Scientist: The site on GSK3B-interacting protein mixes exposed leucines and aromatic rings with acidic and basic side chains, mostly on helices. A binder has to cover greasy surface without stranding the charges beside it, and ours is a nanobody.

The target sequence is: METDCNPMELSSMSGFEEGSELNGFEGTDMKDMRLEAEAVVNDVLFAVNNMFVSKSLRCADDVAYINVETKERNRYCLELTEAGLKVVGYAFDQVDDHLQTPYHETVYSLLDTLSPAYREAFGNALLQRLEALKRDGQS

The starting nanobody is: QLQLVESGGGLVQAGGSMRLSCAASGSIPYSLMGWHRQAPGKQRELVAAIHVRTTYYDDSVKGRFTISRDNTKNTVYLQMNSLKVEDTAVYYCARELSILDEEIYWGQGTQVTVSS

A model of the two together, with the target as the first chain:
């Protein structure tokens, strides 16, 4: 039984070197799909009914799985790798190796295609942030 | 740590075109990226913004300006067409790490001057 995908332990890892000499992520990077999966969930959870990193499917530095239930009450299992995200199942913790679904570069692109309610909720949040920027002259 | 460097500004005749670039020191695919401008004696104002594929434009520039980005180069662009003297300003690139994070990172700005 695979029960633990805890990205917080990875934040204490040593081995990162300075990346300031390269103006970008490339000079110090150690991409970890466990950490990426949690960041993805935290960023869009407000716009779906439920979303969480799978506790039973493989969770490693090169792959993680994310379960999502949209506001339409549709369920998906998503695979996250360096190639992006794709739907791998139509139930929580389900991987169907016969599915051929497109990769999306971002979770936003994928959820945009799956859920009109997500599109509306995320779009409204973005609009509210943009209106705040306009109204307050915050610069 | 995080740096934004604008380029592409300068002097242009009214009716002309210009493209601004903003190179980010880090990955931008989840960021809310924007262009703001500030004319002398005026408040800084939002001109255009992009999050993933969703774009916003101020009414004064709709149909004339286009914001886009290249995630492989961590660069955001502002294509400015049909420029007017009223578009003269210092243009600033801005980054928020996500739409839920209100901390804004600013570039140093690039001057755009539109002559009649």
């Amino acid at each position: 039984m695979e029960t633990d995908c805890n990205p917080m332990e990875l934040s204490s890892m040593s081995g990162f070197e300075e990346g300031s000499e390269l103006n970008g992520f490339e000079g110090t990077d150690m991409k970890d799909m466990r950490l990426e999966a949690e960041a993805v969930v935290n960023d869009v959870l407000f716009a779906v009914n439920n979303m969480f990193v799978s506790k039973s499917l493989r969770c490693a530095d090169d792959v993680a799985y994310i379960n999502v239930e949209t506001k339409e009450r549709n369920r998906y299992c998503l695979e996250l790798t360096e190639a992006g995200l794709k739907v791998v199942g139509y139930a929580f913790d389900q991987v169907d190796d016969h599915l051929q679904t497109p990769y999306h570069e971002t979770v936003y692109s994928l959820l945009d295609t799956l859920s009109p309610a997500y599109r509306e909720a995320f779009g409204n949040a973005l609009l509210q942030r943009l209106e705040a920027l306009k109204r307050d002259g915050q610069s | 740590q995080l740096q934004l460097v604008e380029s592409g500004g300068g002097l242009v005749q009214a009716g002309g075109s210009m493209r601004l670039s903003c190179a980010a020191s880090g990955s931008i695919p989840y960021s809310l990226m924007g262009w703001h401008r500030q004319a002398p004696g005026k408040q800084r104002e939002l001109v255009a913004a992009i999050h993933v594929r969703t774009t916003y434009y101020d009414d004064s520039v709709k149909g004339r300006f286009t914001i886009s980005r290249d995630n492989t180069k961590n660069t955001v662009y502002l294509q400015m067409n049909s420029l007017k003297v009223e578009d003269t300003a210092v243009y600033y690139c801005a980054r928020e790490l996500s739409i839920l994070d209100e901390e804004i990172y600013w570039g140093q700005g690039t001057q755009v001057t539109v002559s009649s």

How should I read the comparisons?

Colleague: Every structure and outcome here is inferred by computation rather than measured. Each mutant is compared with the template, meaning the best design so far. Numbering runs sequentially along each chain and follows no antibody scheme.

Scientist: What does Ile104 to Trp do in the binder's CDR3?

Colleague: It ranks far lower. Ile104 only grazes the target's Arg129 and Leu133. With Trp, the complex cannot be modelled reliably, so there are no new contacts to interpret. The indole may be too bulky here.

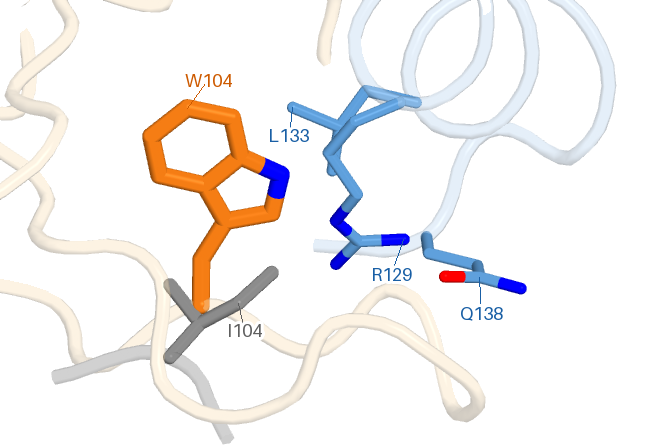
Ile104 to Trp, laid onto the template's pose, with the old side chain gray, the new one orange, and target Arg129, Leu133 and Gln138 blue. Here and below, any dashes link polar atoms that lie close in one sampled model; a bond that most other predictions lack is treated as absent in the text.

Scientist: And Val52 to Asp, in CDR2?

Colleague: That mutant ranks far higher and becomes the template. Val52 rests against the target's Tyr108. Asp keeps that contact and adds a hydrogen bond to target Thr106. The gain plausibly comes from offering the threonine a polar partner, which a valine side chain cannot be.

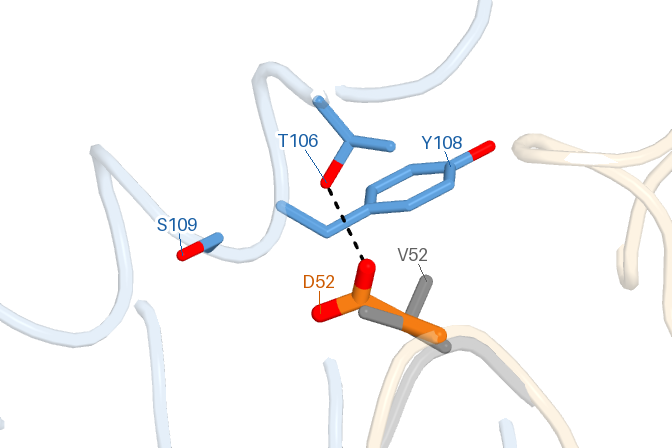
Val52 to Asp, with target Thr106, Tyr108 and Ser109.

Scientist: How does Tyr56 to Val fare, in the same loop?

Colleague: It ranks lower. Val still meets the target's Leu130 and Lys134, as Tyr does, but probably covers them less fully. The hydrogen bond from binder Asp52 to target Thr106 also disappears, which may add to the cost.

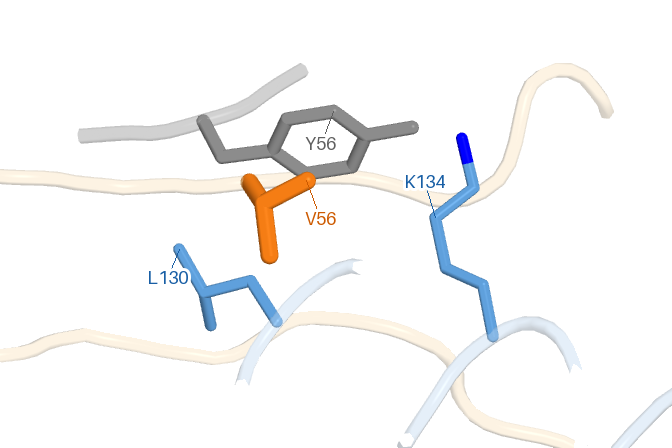
Tyr56 to Val, beside target Leu130 and Lys134.

Scientist: What about Ser27 to Glu, in CDR1?

Colleague: The mutant ranks lower. Ser27 hardly reaches the target's Lys31, while Glu lies against it without forming a salt bridge. Closer contact between opposite charges sounds helpful, so the contacts don't explain the drop.

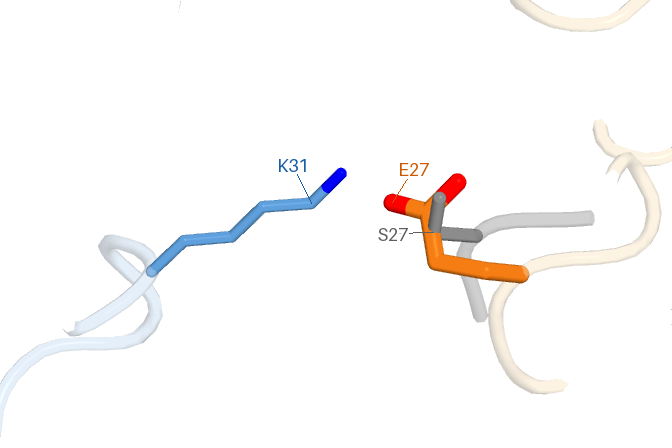
Ser27 to Glu, with target Lys31.

Scientist: Back in CDR2, what comes of His51 to Val?

Colleague: A lower rank. His51 sits against the target's Tyr108, Phe122 and Leu126, and Val loses Phe122. Binder Glu96 gains some packing against target Arg129, but that apparently doesn't make up for a side chain too short to span the patch.

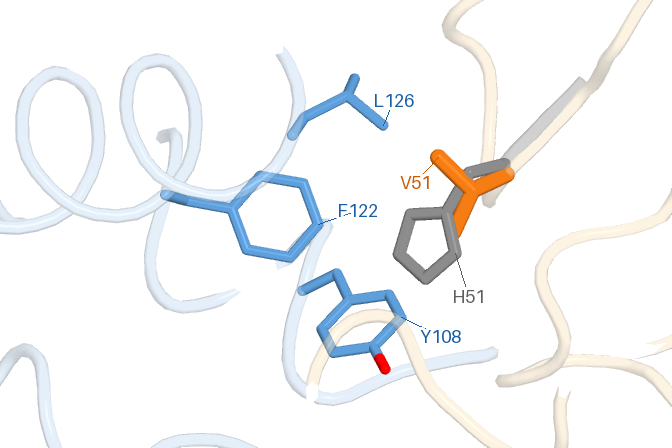
His51 to Val, among target Tyr108, Phe122 and Leu126.

Scientist: How does Glu96 to Asp compare, in CDR3?

Colleague: It ranks lower than the template. Either acid forms a salt bridge with the target's Arg129, so the pairing alone gives no explanation. Asp is a methylene shorter and may reach the arginine with poorer geometry.

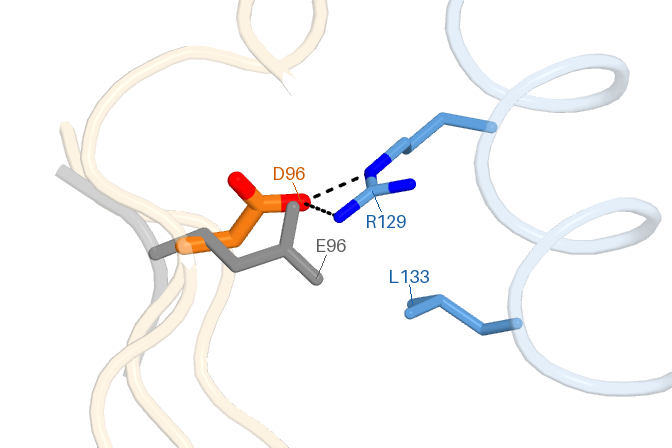
Glu96 to Asp, with target Arg129 and Leu133.

Scientist: What does Ile104 to Trp do now that the template carries Asp52?

Colleague: It ranks far lower here too. In place of isoleucine's glancing contact with target Arg129 and Leu133, Trp leans on Leu133. That added contact doesn't account for the loss, though the large ring may be hard for CDR3 to accommodate.

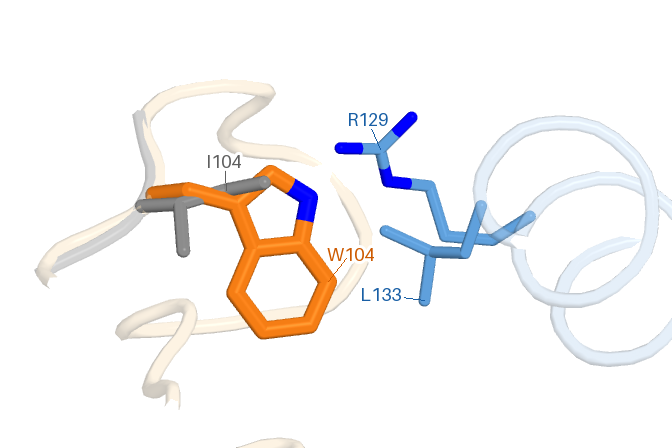
Ile104 to Trp, beside target Arg129 and Leu133.

Scientist: And Tyr56 to Asp, in CDR2?

Colleague: This ranks higher and is carried forward. Asp retains the contact with target Leu130 and turns simple packing against Lys134 into a salt bridge. The binder's framework Leu46 also comes against that lysine. Since Val ranks lower at this position, the benefit probably comes from charge more than from smaller size.

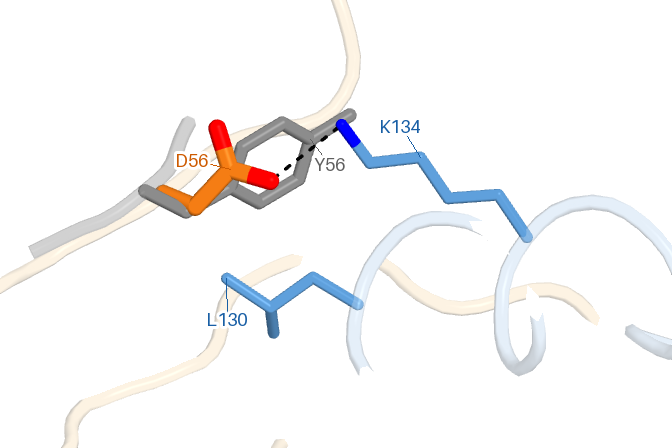
Tyr56 to Asp, with target Leu130 and Lys134.

Scientist: Where does His51 to Phe land in that loop?

Colleague: Far lower. Phe touches the same target residues as His, namely Tyr108, Phe122 and Leu126, and a close approach between binder Asp52 and the like-charged target Asp112 even goes away. The contacts leave the result unexplained. Perhaps the site suits histidine's smaller, polar ring.

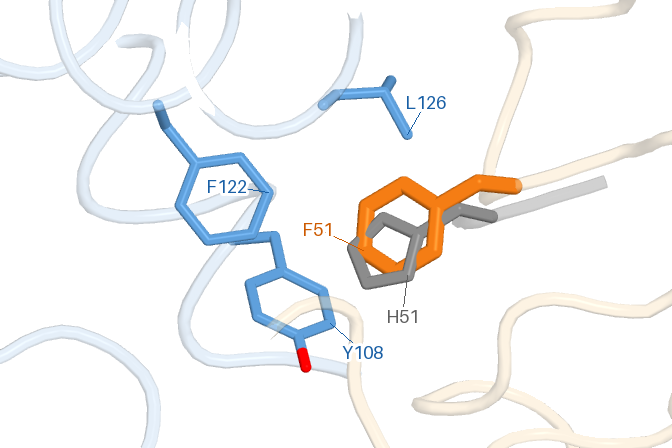
His51 to Phe, among target Tyr108, Phe122 and Leu126.

Scientist: What happens with Tyr30 to Arg, in CDR1?

Colleague: It ranks higher, giving a new template. Before the mutation, Tyr30 lies against the target's Val40, Thr106, Val107 and Tyr108. It hydrogen-bonds to the backbone of Val107, and its own backbone bonds to Tyr108. Arg keeps the packing with Tyr108 and trades the rest for salt bridges to target Glu36 and Asp43, an acidic helix face that seems well suited to a long cation. Binder Asp52 also settles against target Thr106 and is no longer close to Asp112, which may help.

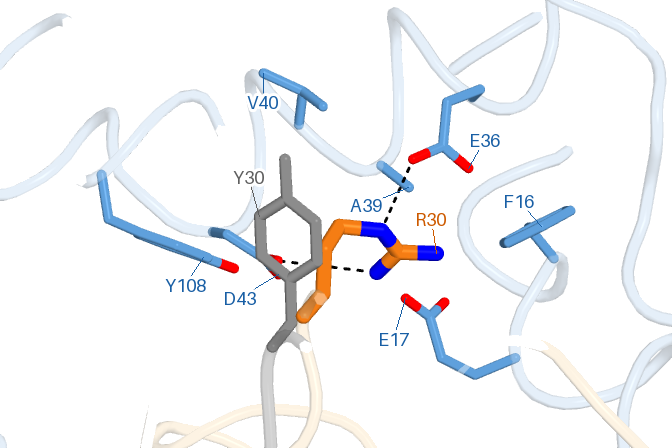
Tyr30 to Arg, with target residues including Glu36, Val40, Asp43 and Tyr108.

Scientist: And Leu32 to Ile, also in CDR1?

Colleague: That one ranks lower. Leu32 contacts the target's Leu130, whereas Ile meets Leu126 and Arg129. Meanwhile binder Ile99 leaves target Leu126 and picks up Phe46. Branching nearer the backbone seems to rearrange the hydrophobic packing for the worse, even at the same volume.

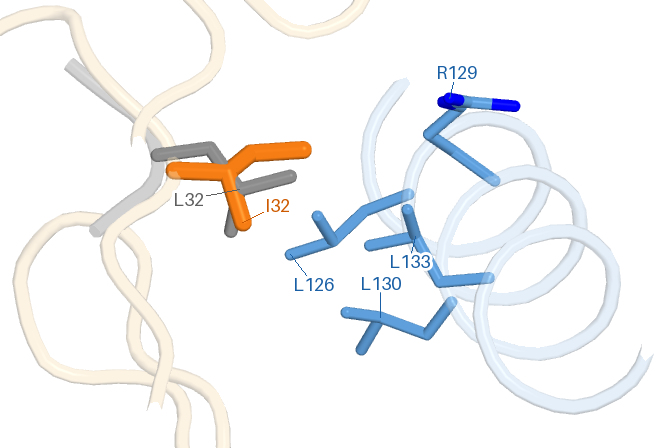
Leu32 to Ile, with target Leu126, Arg129, Leu130 and Leu133.

Scientist: What is the effect of Tyr105 to Lys, in CDR3?

Colleague: The rank is about level, so the template keeps Tyr. Neither side chain has a lasting contact with the target, which probably explains the indifference.

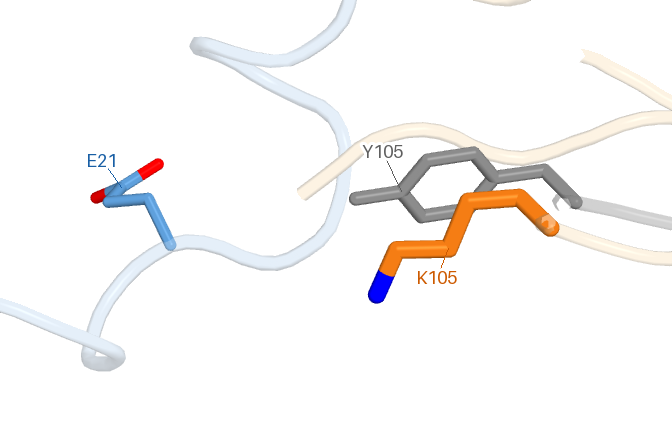
Tyr105 to Lys, with target Glu21.

Scientist: How about Glu102 to Arg, in the same loop?

Colleague: It ranks about the same and isn't adopted. Glu102 lies against the target's Arg129, while Arg only brushes it. The glutamate has no salt bridge there to lose, which may be why reversing its charge matters so little.

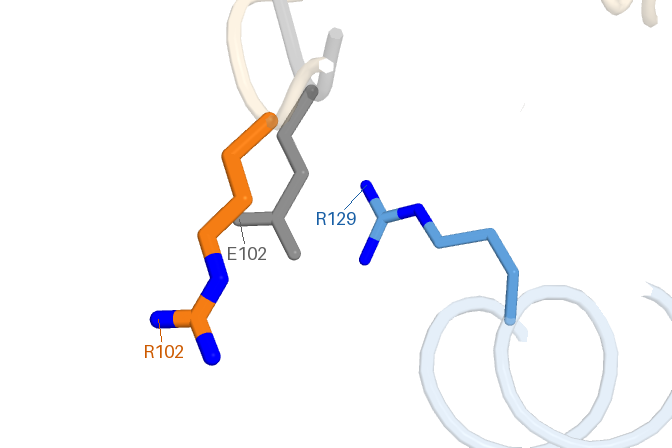
Glu102 to Arg, beside target Arg129.

Scientist: What does Arg30 to Lys do in CDR1?

Colleague: Lys ranks lower. It still touches target Tyr108, but the salt bridges to Glu36 and Asp43 are gone, as is the packing of binder Asp52 against target Thr106. Positive charge alone appears insufficient. Arginine's reach and broad guanidinium group may be what lets it engage those acids.

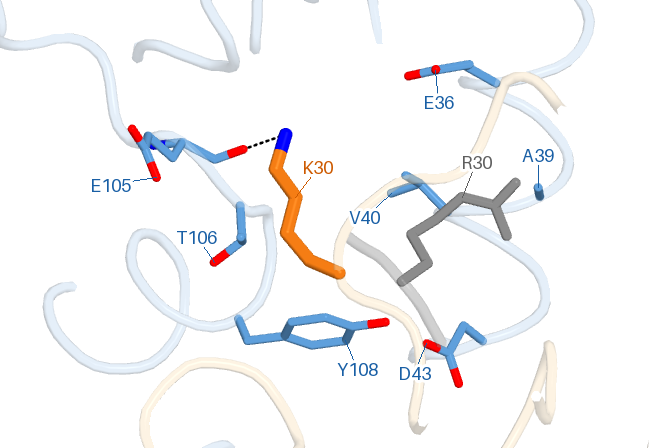
Arg30 to Lys, with target residues including Glu36, Asp43, Thr106 and Tyr108.

Scientist: And at the neighbouring position, Pro29 to Arg?

Colleague: The rank is essentially unchanged, and Pro stays. Pro29 skims the target's Thr106 and Tyr108. Arg forms a salt bridge with target Glu105 and a hydrogen bond to the backbone of Glu82. Those gains may be offset by the cost of desolvating arginine or of losing proline's rigidity.

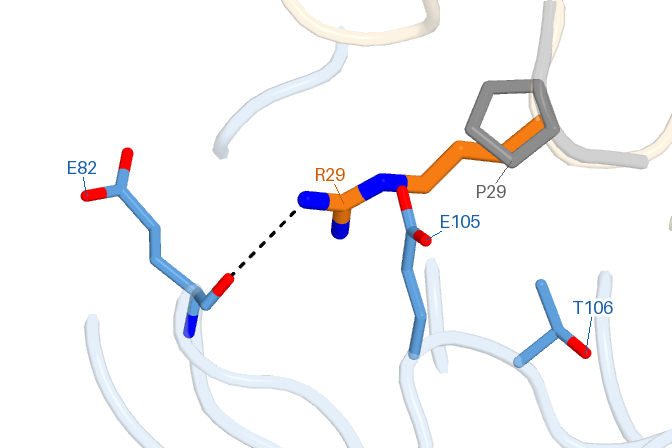
Pro29 to Arg, with target Glu82, Glu105 and Thr106.

Scientist: How does His51 to Asp fare in CDR2?

Colleague: It ranks far lower. Asp keeps target Leu126 but loses Tyr108 and Phe122, and binder Arg30 loses its salt bridge to target Asp43. New contacts from binder Ser27 to target Lys31 and Glu36, and from binder Leu32 to target Leu126, don't compensate. A short, charged side chain is probably a poor match for this hydrophobic patch.

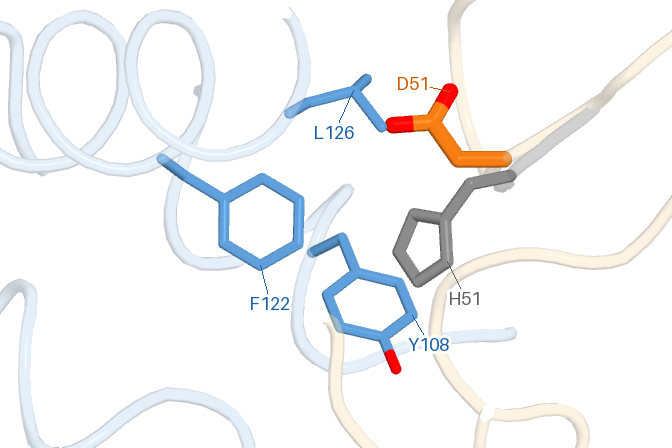
His51 to Asp, among target Tyr108, Phe122 and Leu126.

Scientist: What about Arg30 to Thr, in CDR1?

Colleague: This mutant ranks lower. Thr makes only faint contact with target Tyr108 and gives up the salt bridges to Glu36 and Asp43. Being short and neutral, it presumably has little to offer those acids.

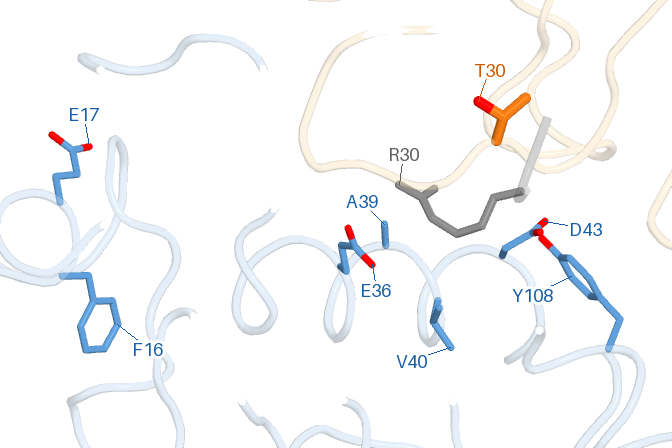
Arg30 to Thr, with target residues including Glu36, Asp43 and Tyr108.

Scientist: And Glu96 to Phe, in CDR3?

Colleague: Its rank is far lower. Glu96 forms a salt bridge with target Arg129 and touches Leu133. Phe lies against both but cannot pair with the charge. The whole binder shifts, and its Arg30 loses target Glu36, Asp43 and Tyr108, meeting Thr106 instead. Replacing the acid with a bulky ring thus seems to disturb other parts of the interface too.

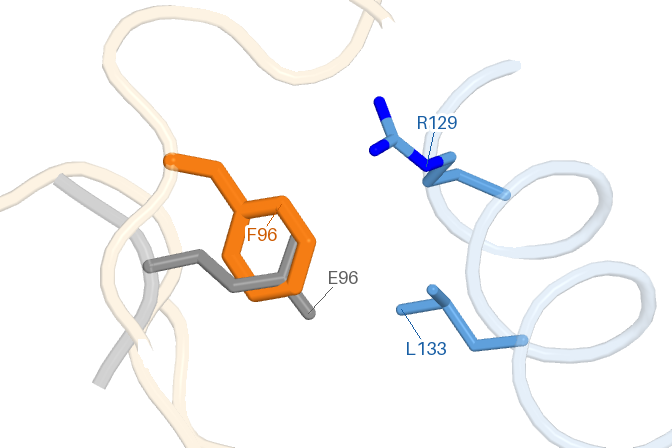
Glu96 to Phe, with target Arg129 and Leu133.

Scientist: Which design comes out best overall?

Colleague: The one carrying Val52 to Asp, Tyr56 to Asp and Tyr30 to Arg. It ranks far higher than the starting nanobody, and its interface is predicted with confidence.

Its sequence is: QLQLVESGGGLVQAGGSMRLSCAASGSIPRSLMGWHRQAPGKQRELVAAIHDRTTDYDDSVKGRFTISRDNTKNTVYLQMNSLKVEDTAVYYCARELSILDEEIYWGQGTQVTVSS

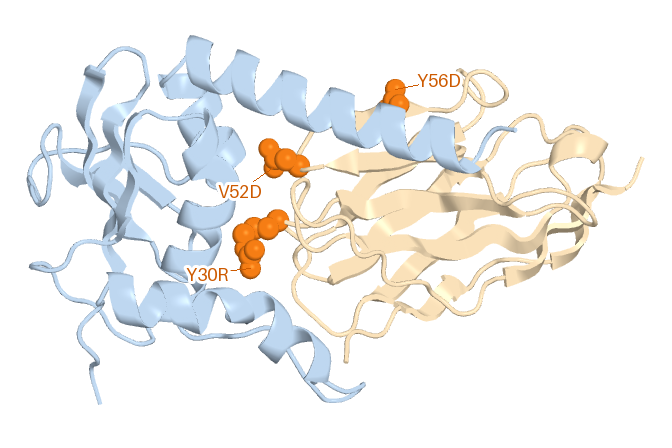
The whole final complex, with the target pale blue, the binder pale orange, and the changed side chains Arg30, Asp52 and Asp56 as orange spheres.

Scientist: So what does this target want from a binder?

Colleague: The predictions favor a closely fitted hydrophobic centre with specific polar partners around it. At the centre, binder His51 spans target Tyr108, Phe122 and Leu126. Binder Leu32 covers target Leu130, binder Ile99 meets target Phe122, Ala125 and Leu126, and binder Leu100 meets target Phe46, although no mutant tests Ile99 or Leu100.

Around that centre, they favor Arg at binder position 30 for target Glu36 and Asp43, Asp at 52 for a hydrogen bond to target Thr106, Asp at 56 for target Lys134, and Glu at 96 for target Arg129. Shape seems to count alongside chemical class, since Lys at 30, Asp at 96 and Ile at 32 all rank lower despite resembling what they replace.

The binder substitutions most disfavored are Trp at 104, Phe at 96, and Phe or Asp at 51, followed by such changes as Val at 51 or 56, Thr at 30 and Glu at 27. Positions 29, 102 and 105 tolerate the basic residues tried but gain nothing from them, so even a new salt bridge is no guarantee of stronger predicted binding.